# Mutations in a nanobody against a Vibrionaceae lysozyme inhibitor domain protein

The nanobody covers a surface of strands and adjoining loops on a C-type lysozyme inhibitor domain-containing protein from Vibrionaceae. The strands present both hydrophobic and polar side chains, while the loops offer acidic residues and accessible backbone. All structures and binding outcomes here are predictions, with no affinity measurements behind them.

Target sequence: MKRLLGVTMSASLLAACASPLPHQYACEDGQVFGAMVMSDYALIHVNDAEYELPRIRSASGAQYELEDGSVGLYTKGDDAMLVVGDLSFRECTLSR

Starting nanobody sequence: ELQLVESGGGLVQAGGSLTVSCAASGFTFSSRSTGWSRQAPGKERELVAGISISGSTRYADTVKGRFTISRDNAKNTLYLQMNSLKPEDTAMYYCARGLGQYLRIATVDYWGQGTQVTVSG

The two are predicted to dock like this:
Amino acid sequence: MKRLLGVTMSASLLAACASPLPHQYACEDGQVFGAMVMSDYALIHVNDAEYELPRIRSASGAQYELEDGSVGLYTKGDDAMLVVGDLSFRECTLSR
Amino acid sequence: ELQLVESGGGLVQAGGSLTVSCAASGFTFSSRSTGWSRQAPGKERELVAGISISGSTRYADTVKGRFTISRDNAKNTLYLQMNSLKPEDTAMYYCARGLGQYLRIATVDYWGQGTQVTVSG
């Protein structure tokens, strides 16, 4: 992520906490993560970590996982769940 | 309606065998990672055996060589054959369905009600 600092007569705008990815999910307990969800893979930005998750076969919704299953994004419509190792991001909804 | 119904639990002597079953409705087992977990009194729930989406099986180290998971797609039923049972196998056994390729506690999206297995001796 590039950080741009403008030093002018006016205040600089910083995107300090914004995800670099186009979509944001808001989850229970105030948790958030960024995503770009494509037909054959998804990009995830969460807690300063980034993941590229291949699409896997699923009966409903779209699901994306690392090959070893350690990180996964599970979507249905605007709803999602993200699991990163032992961390769970539940009841997530796409922010508009 | 989505349901998972376990059956076949009971009291068995150490060294004995028992098969537990899980009948599913509302989805097909072959479309999901599925499997069995157990919870003994005072312990956390642990995965025992799973079948991945691709059909591969995984077992907890404590049951390898003694337990066999299988699936009957025509009956939409999951089985756990338990051989050489030990008192330490005493637990409530839960059928589970998960998201993703492999069954994991964190990604289980539906649990059965459980069936009690008690191993005496």
């Amino acid at each position: 992520m590039k950080r741009l600092l403008g030093v002018t007569m006016s205040a600089s705008l910083l995107a300090a906490c914004a995800s670099p990815l186009p979509h944001q999910y808001a989850c229970e307990d105030g948790q958030v993560f960024g995503a770009m969800v494509m037909s054959d893979y998804a990009l995830i930005h969460v807690n300063d970590a980034e993941y590229e998750l291949p699409r896997i076969r699923s009966a409903s919704g779209a699901q994306y996982e690392l090959e070893d299953g350690s990180v996964g994004l599970y979507t249905k419509g605007d709803d999602a769940m993200l699991v990163v190792g032992d961390l769970s991001f539940r009841e997530c909804t796409l922010s508009r | 309606e989505l349901q998972l119904v376990e059956s076949g639990g009971g009291l068995v002597q150490a060294g004995g065998s028992l098969t537990v079953s899980c009948a599913a409705s509302g989805f097909t087992f072959s479309s999901r990672s599925t499997g069995w977990s157990r919870q003994a009194p005072g312990k956390e729930r642990e995965l025992v055996a799973g079948i991945s989406i691709s059909g591969s099986t995984r077992y907890a180290d404590t049951v390898k060589g003694r337990f066999t998971i299988s699936r009957d797609n025509a009956k939409n039923t999951l089985y756990l054959q338990m051989n050489s049972l030990k008192p330490e196998d005493t637990a409530m056994y839960y059928c589970a369905r998960g998201l993703g390729q492999y069954l994991r506690i964190a990604t289980v999206d539906y649990w059965g009600q459980g069936t009690q297995v008690t191993v005496s001796g």

Numbering is sequential along each chain and follows no antibody scheme. The starting nanobody engages through CDR3, which reaches target strand residues Gln63, Glu65 and Tyr74 and loop residues including Gly69, Gly85 and Arg90. Each variant is made from, and compared with, the baseline, meaning the best design so far. Mutations are always in the nanobody.

## Ile53Phe + Leu99Tyr + Ala106Ile

The nanobody carrying Ile53Phe + Leu99Tyr + Ala106Ile is predicted to underperform the baseline. In CDR2, Phe53 rests against target Arg57, which isoleucine only grazes. In CDR3, Tyr99 adds target Met81, and Ile106 adds target Val83, Asp86, Leu87 and Ser88. However, Gln101 loses its hydrogen bond to target Leu66, and Tyr102 leaves target Asp68, suggesting that the added bulk displaces the loop.

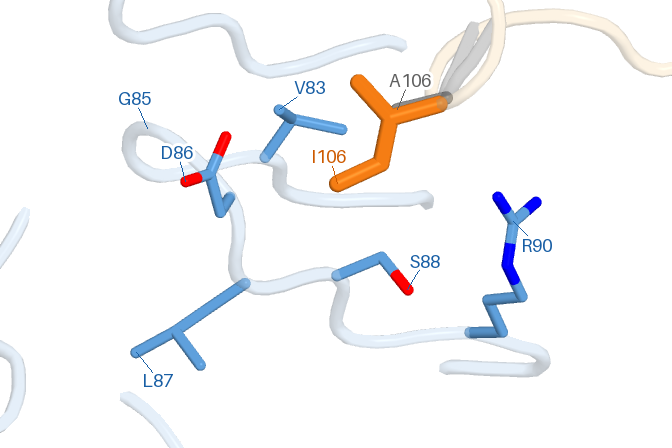
Ala106Ile near target Val83, Asp86 and Ser88, with the old side chain gray, the new orange and target residues blue. The close-ups each come from a single predicted structure, whose polar contacts are dashed; some don't hold up in repeat predictions, and the text doesn't count them.

## Gly100Asn + Arg104Glu + Ala106Val

Gly100Asn + Arg104Glu + Ala106Val greatly weakens predicted affinity, and no reliable pose emerges. In the baseline, Arg104 hydrogen-bonds to the backbone of target Gly69 and Gly85. Glutamate cannot donate such bonds and brings negative charge toward acidic loops, although the other mutations may also contribute.

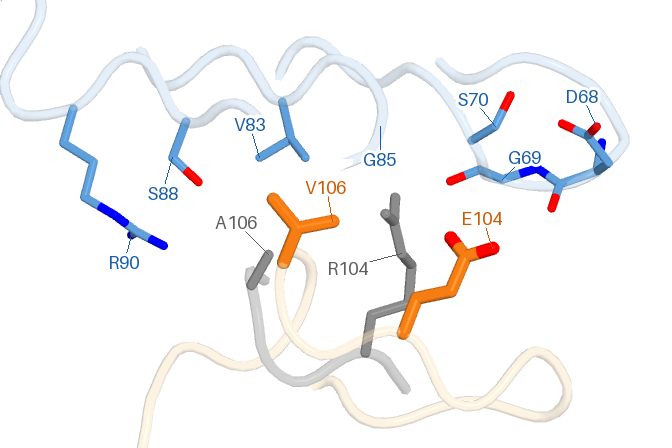
Ala106Val and Arg104Glu overlaid on the baseline pose, near target Gly69, Gly85 and Arg90.

## Ile53Leu + Gly100Ser

According to the prediction, the Ile53Leu + Gly100Ser variant binds far worse than the baseline, and its placement is uncertain. Ile53 is peripheral, whereas the Gly100 backbone hydrogen-bonds to target Gln63. That bond may depend on glycine's small size or conformational freedom.

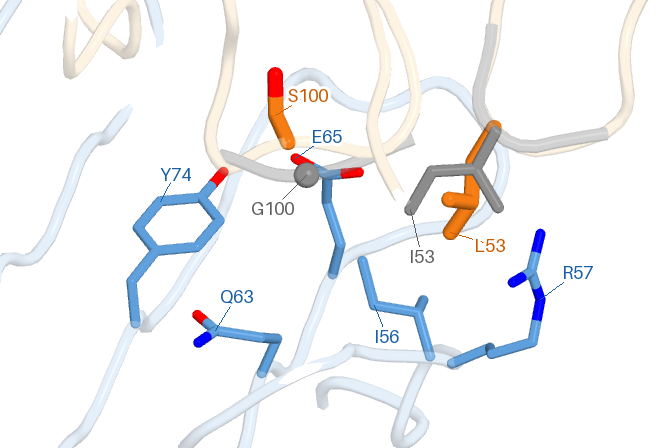
Gly100Ser and Ile53Leu with target Arg57, Gln63 and Tyr74.

## Tyr102Arg + Arg104Ile

With Tyr102Arg + Arg104Ile, modelled binding falls far below the baseline, without a dependable pose. The mutations remove the ring lying against target Asp68 and Gly69, along with the guanidinium group linking two target loops. An arginine at 102 apparently cannot compensate.

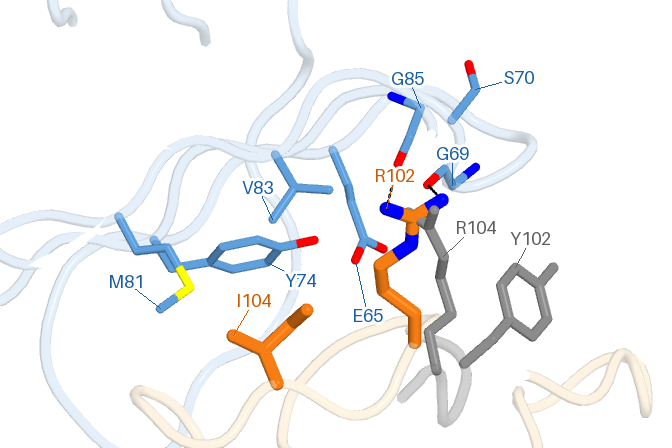
Tyr102Arg and Arg104Ile with target Glu65, Gly69 and Gly85.

## Ile53Glu + Leu99Val + Gly100Tyr

Ile53Glu + Leu99Val + Gly100Tyr sharply lowers computed affinity and leaves the complex unresolved. Valine may be too short to reproduce the contact of Leu99 with target Tyr74, and tyrosine at 100 could obstruct the backbone's approach to target Gln63.

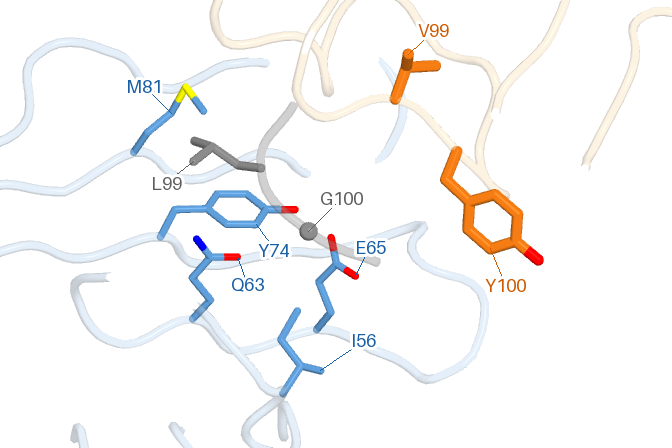
Gly100Tyr and Leu99Val overlaid on the baseline pose, near target Gln63 and Tyr74.

## Gln101Phe + Thr107Ser

The Gln101Phe + Thr107Ser variant is predicted to bind far worse than the baseline and cannot be placed reliably. Phenylalanine lacks the polar group through which Gln101 bonds to target Glu65 and the Leu66 backbone. Serine drops a methyl group where Thr107 meets target Tyr74. Either loss could matter.

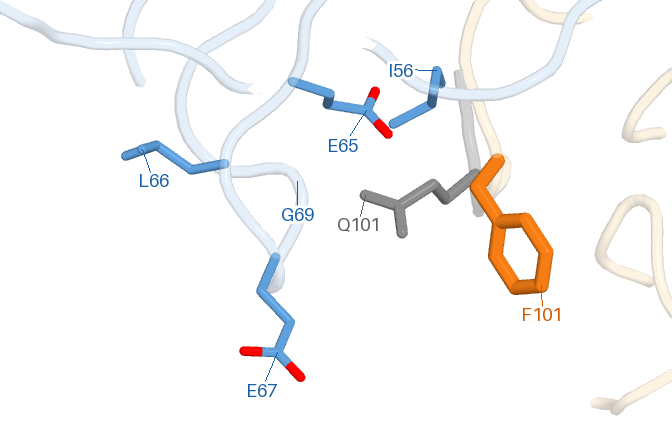
Gln101Phe with target Ile56, Glu65 and Leu66.

## Gly100Ser + Ala106Tyr + Thr107Val

The nanobody carrying Gly100Ser + Ala106Tyr + Thr107Val greatly underperforms the baseline in predicted binding. The original residues contact target Gln63, Arg90 and Tyr74, respectively, but the new contacts are uncertain. A second large loss involving Gly100Ser casts suspicion on it without isolating it.

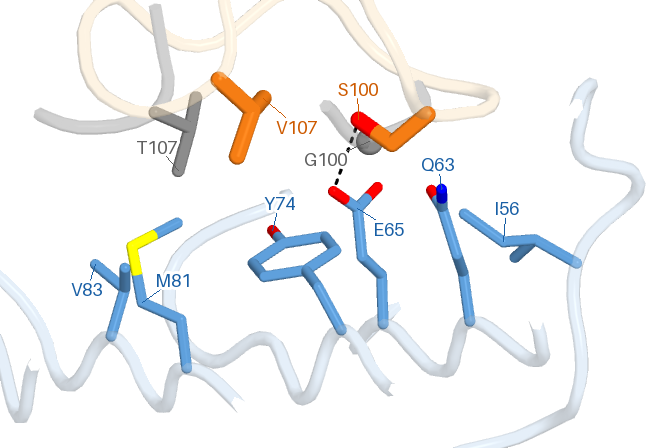
Gly100Ser and Thr107Val with target Gln63, Tyr74 and Val83.

## Arg32Tyr + Gln101Arg + Ala106Pro

Arg32Tyr + Gln101Arg + Ala106Pro improves predicted affinity, and this variant becomes the baseline. Arg101 keeps the contacts with target Ile56 and Leu66 and its backbone bond to target Glu65, while its positive side chain now forms a salt bridge with that glutamate.

Pro106 retains the backbone bond to target Arg90, adds one to Ser88, and sits against Val83 and Asp86. Its ring may stiffen CDR3 in a suitable shape, since nanobody Val108 also gains a backbone bond to target Arg90. In CDR1, residue 32 only brushes target Ser60 before and after. The individual contributions cannot be separated.

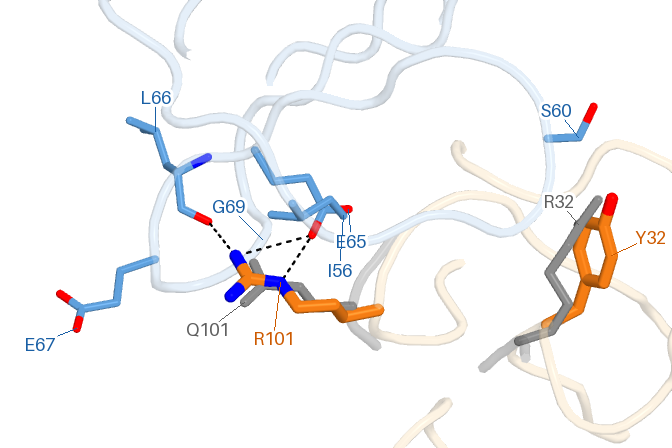
Gln101Arg and Arg32Tyr with target Ile56, Ser60 and Glu65.

## Tyr102Phe + Pro106Gly

According to the prediction, Tyr102Phe + Pro106Gly makes binding far worse. Phe102 loses hold of target Asp68 and Gly69, and Gly106 keeps only the bond to target Arg90. Val108 loses its own bond there, although Tyr32 gains contact with target Ala59. Both the missing hydroxyl and a looser backbone are plausible causes.

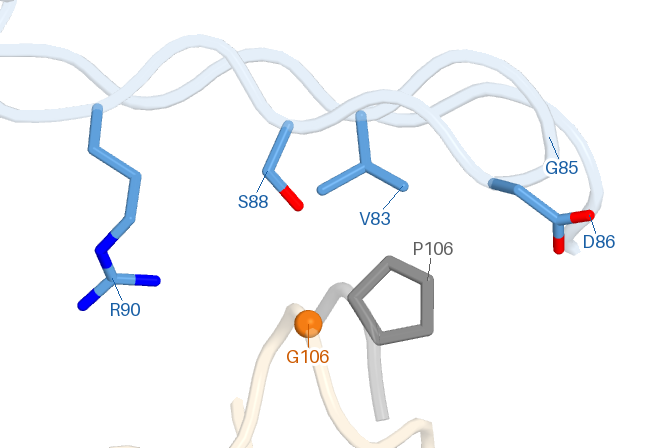
Pro106Gly with target Val83, Asp86, Ser88 and Arg90.

## Tyr102Ala + Ile105Val

With Tyr102Ala + Ile105Val, the nanobody is expected to underperform the baseline. Ala102 no longer reaches target Asp68 and Gly69, while residue 105 stays marginal beside target Arg90. Loss of the tyrosine is the likelier explanation.

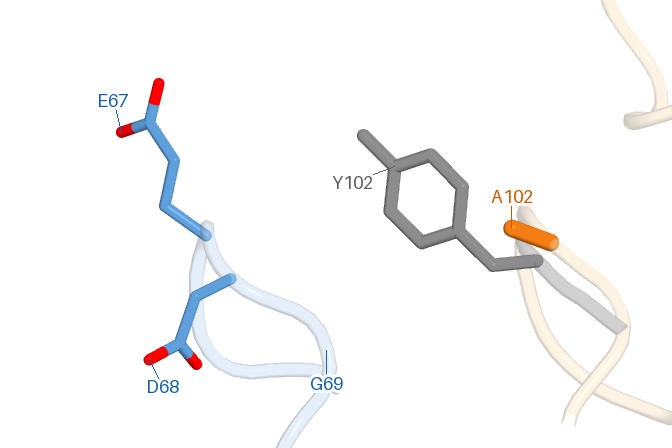
Tyr102Ala with target Glu67, Asp68 and Gly69.

## Ser31Asp + Ile53Ser + Gly98Ser

Ser31Asp + Ile53Ser + Gly98Ser leaves predicted affinity about the same, and the baseline stands. In CDR1, Asp31 settles against target Ala59, which serine only skims, and Tyr102 gains a hydrogen bond to the target Glu67 backbone. Residues 53 and 98 have no persistent contact before or after. The added contacts bring no evident net benefit.

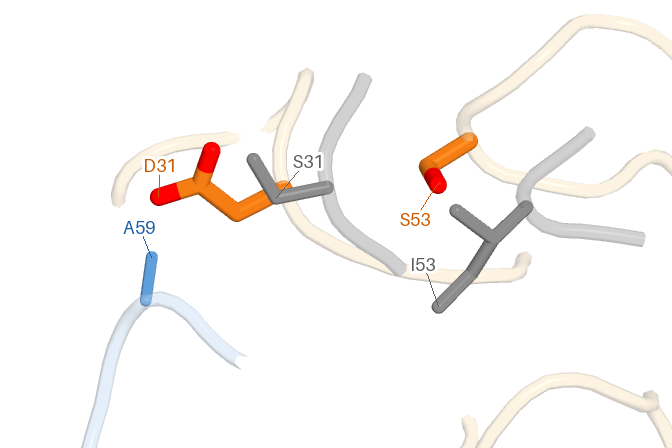
Ser31Asp and Ile53Ser with target Ala59.

## Arg104Tyr + Val108Tyr

The Arg104Tyr + Val108Tyr variant is computed to bind far worse than the baseline, with no trustworthy pose. In this baseline, Arg104 supplements its hydrogen bonds with a salt bridge to target Asp86, which neutral tyrosine cannot form. Bulk at 108 might also disturb the backbone bond to target Arg90.

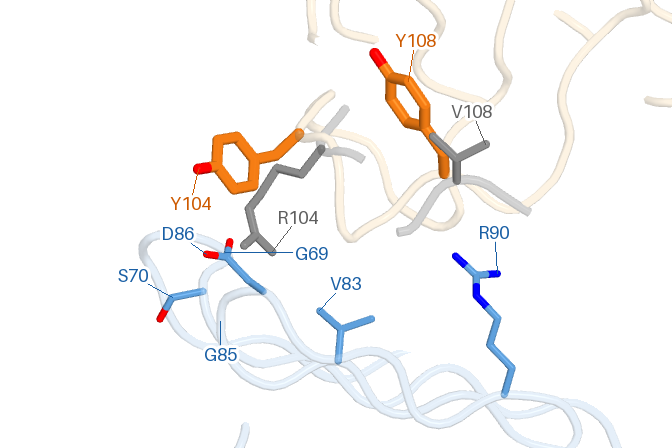
Arg104Tyr and Val108Tyr overlaid on the baseline pose, near target Asp86 and Arg90.

## Ser31Ile + Arg104His + Thr107Trp

The nanobody carrying Ser31Ile + Arg104His + Thr107Trp falls far short of the baseline in predicted binding, and its orientation is unclear. Histidine, shorter and mostly uncharged, probably cannot maintain the bridge to target Asp86. Tryptophan may crowd target Tyr74 and Val83, where Thr107 fits. Ser31 has little contact to lose.

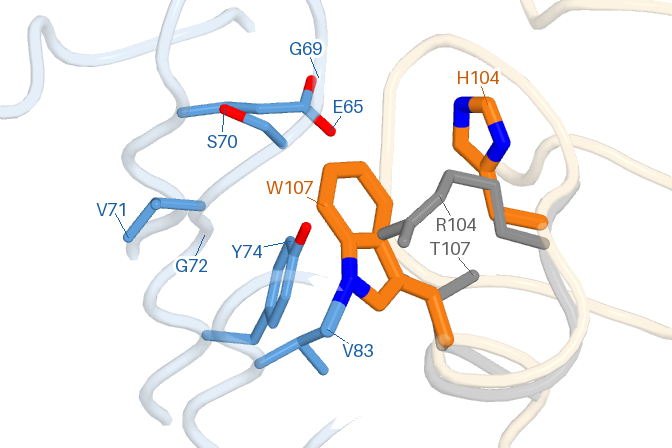
Thr107Trp and Arg104His with target Gly69, Tyr74 and Val83.

## Gly100Lys + Arg104Ser + Asp109Tyr

Gly100Lys + Arg104Ser + Asp109Tyr severely weakens modelled affinity and yields no well-defined complex. Asp109 hardly meets target Arg90, so the more probable causes are replacing the glycine beside target Gln63 and removing the arginine paired with target Asp86.

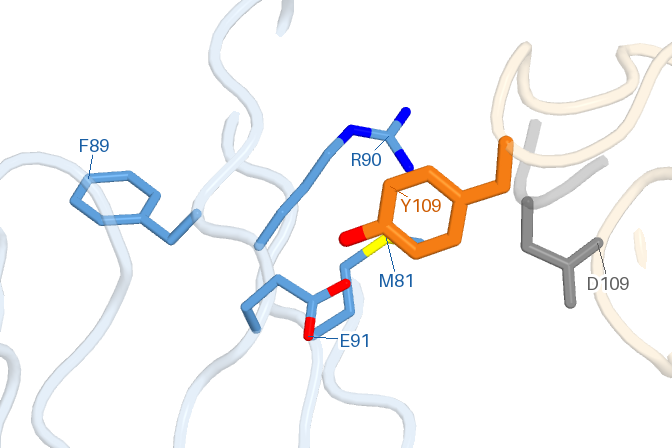
Asp109Tyr overlaid on the baseline pose, near target Phe89, Arg90 and Glu91.

## Tyr102Lys + Pro106Ala

According to the prediction, the Tyr102Lys + Pro106Ala variant binds worse than the baseline. Ala106 preserves the contacts of proline, but Lys102 finds no lasting partner despite the acidic loop nearby. Target Asp68 and Gly69 seem better suited by tyrosine than by a flexible cation, though lost proline rigidity may contribute.

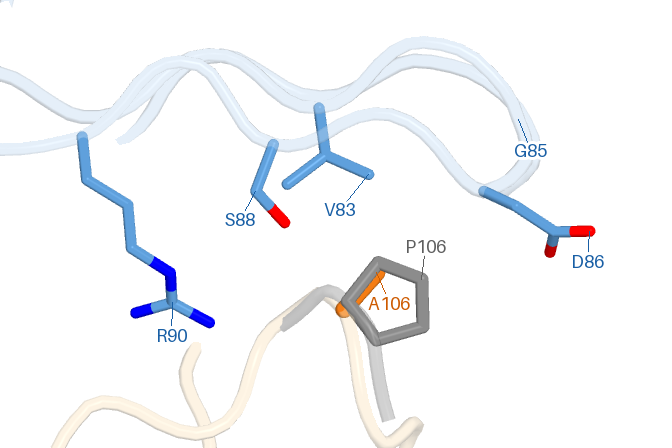
Pro106Ala with target Val83, Asp86, Ser88 and Arg90.

## Gly100His + Arg101Trp + Val108Thr

With Gly100His + Arg101Trp + Val108Thr, predicted binding is far below the baseline, and no convincing pose remains. Tryptophan forfeits the salt bridge to target Glu65. All three positions also bond through their backbones, to target Gln63, Glu65 and Arg90, and the new side chains may upset that alignment.

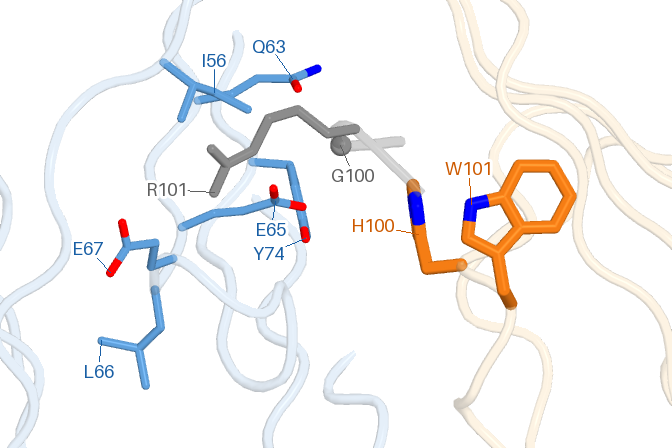
Gly100His and Arg101Trp overlaid on the baseline pose, near target Gln63 and Glu65.

## Ser31Asp + Leu103Phe

Ser31Asp + Leu103Phe improves predicted affinity, and both mutations enter the baseline. Asp31 again rests on target Ala59, and Tyr102 again bonds to the target Glu67 backbone. Meanwhile, Pro106 loses contact with target Val83, and Thr107 with target Tyr74.

Neither leucine nor phenylalanine at 103 holds a steady target contact. Because the earlier Ser31Asp variant makes the same gains without improving, Phe103 may help indirectly, or the earlier companion mutations may cancel a benefit. The contacts do not settle this.

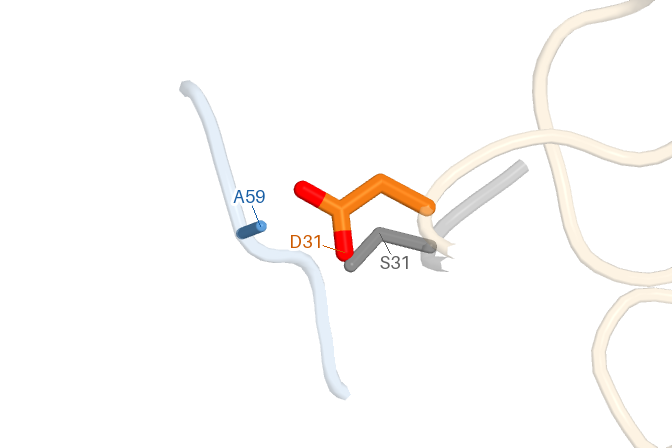
Ser31Asp with target Ala59.

## Phe29Val + Ile105Leu + Thr107Ile

The Phe29Val + Ile105Leu + Thr107Ile variant is predicted to bind far worse than the baseline. Ile107 adds target Tyr74 to its Val83 contact, Tyr32 reaches target Ala59, and Arg101 bonds to the target Glu67 backbone. Yet Arg104 loses its salt bridge to target Asp86, which may outweigh these gains. Residue 105 stays marginal, and Val29, off the interface, could alter the support for CDR1.

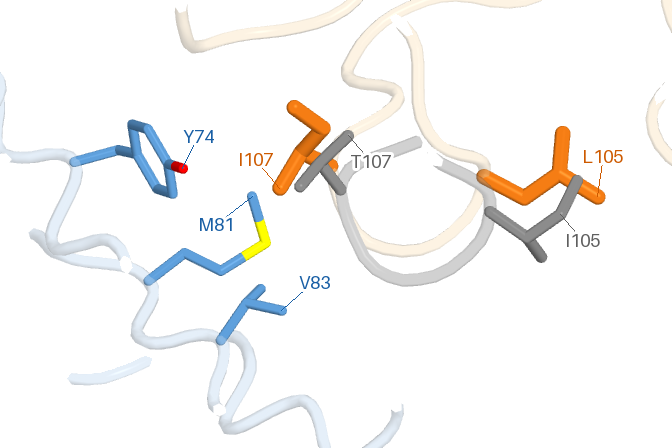
Thr107Ile and Ile105Leu with target Tyr74, Met81 and Val83.

## Leu99Phe + Tyr102Pro

The nanobody carrying Leu99Phe + Tyr102Pro greatly underperforms the baseline in computed binding. Phe99 covers target Tyr74 and Met81 as leucine does, and Thr107 regains target Tyr74. Pro102, however, merely grazes target Glu65 and Gly69. Losing the tyrosine's packing and its bond to target Glu67 probably accounts for much of the decline.

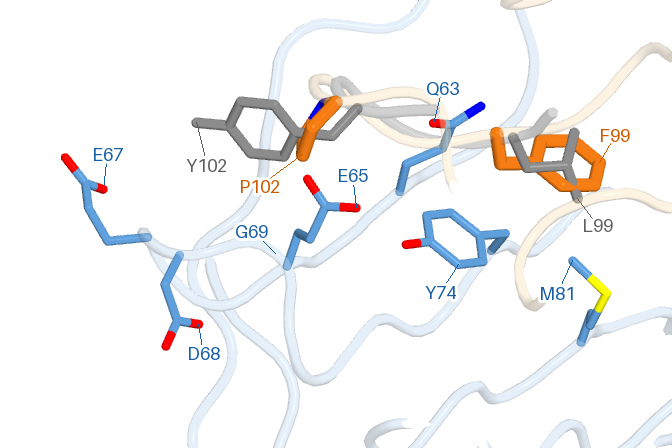
Leu99Phe and Tyr102Pro with target Glu67, Asp68, Gly69, Tyr74 and Met81.

## The final design and the target's preferences

The best design carries Ser31Asp + Arg32Tyr + Gln101Arg + Leu103Phe + Ala106Pro. It is predicted to bind far better than the starting nanobody, with a confidently modelled interface.

Final sequence: ELQLVESGGGLVQAGGSLTVSCAASGFTFSDYSTGWSRQAPGKERELVAGISISGSTRYADTVKGRFTISRDNAKNTLYLQMNSLKPEDTAMYYCARGLGRYFRIPTVDYWGQGTQVTVSG

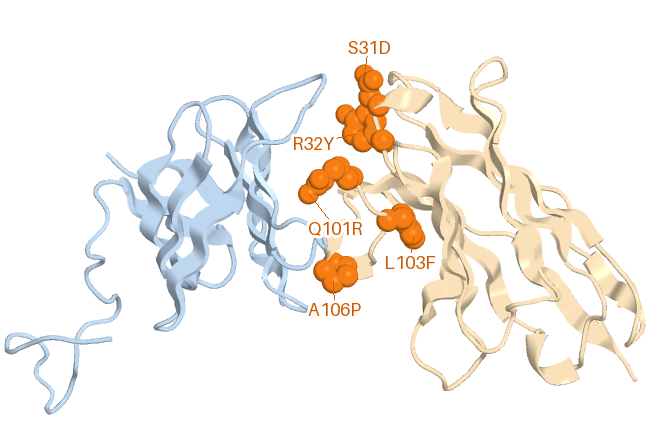
The final complex, with the target pale blue, the nanobody pale orange and side chains differing from the start as orange spheres.

The predictions favor a CDR3 that combines backbone hydrogen bonds with well-placed positive charge. Arginine at 101 pairs with target Glu65 and Glu67, and arginine at 104 pairs with target Asp86 while bonding to Gly69 and Gly85. Glycine at 100, proline at 106 and valine at 108 present their backbones to target Gln63, Ser88 and Arg90. Tyrosine at 102 lies along the target's Glu67 to Gly69 loop. Leucine at 99 and threonine at 107 cover target Tyr74, Met81 and Val83, while aspartate at 31 adds an edge contact with target Ala59.

Because every variant combines mutations, these preferences are inferences. The predictions argue against replacing nanobody Gly100, Tyr102 or Arg104, against aromatic residues at 101, and against adding hydrophobic bulk at the expense of the loop's hydrogen bonds and salt bridges.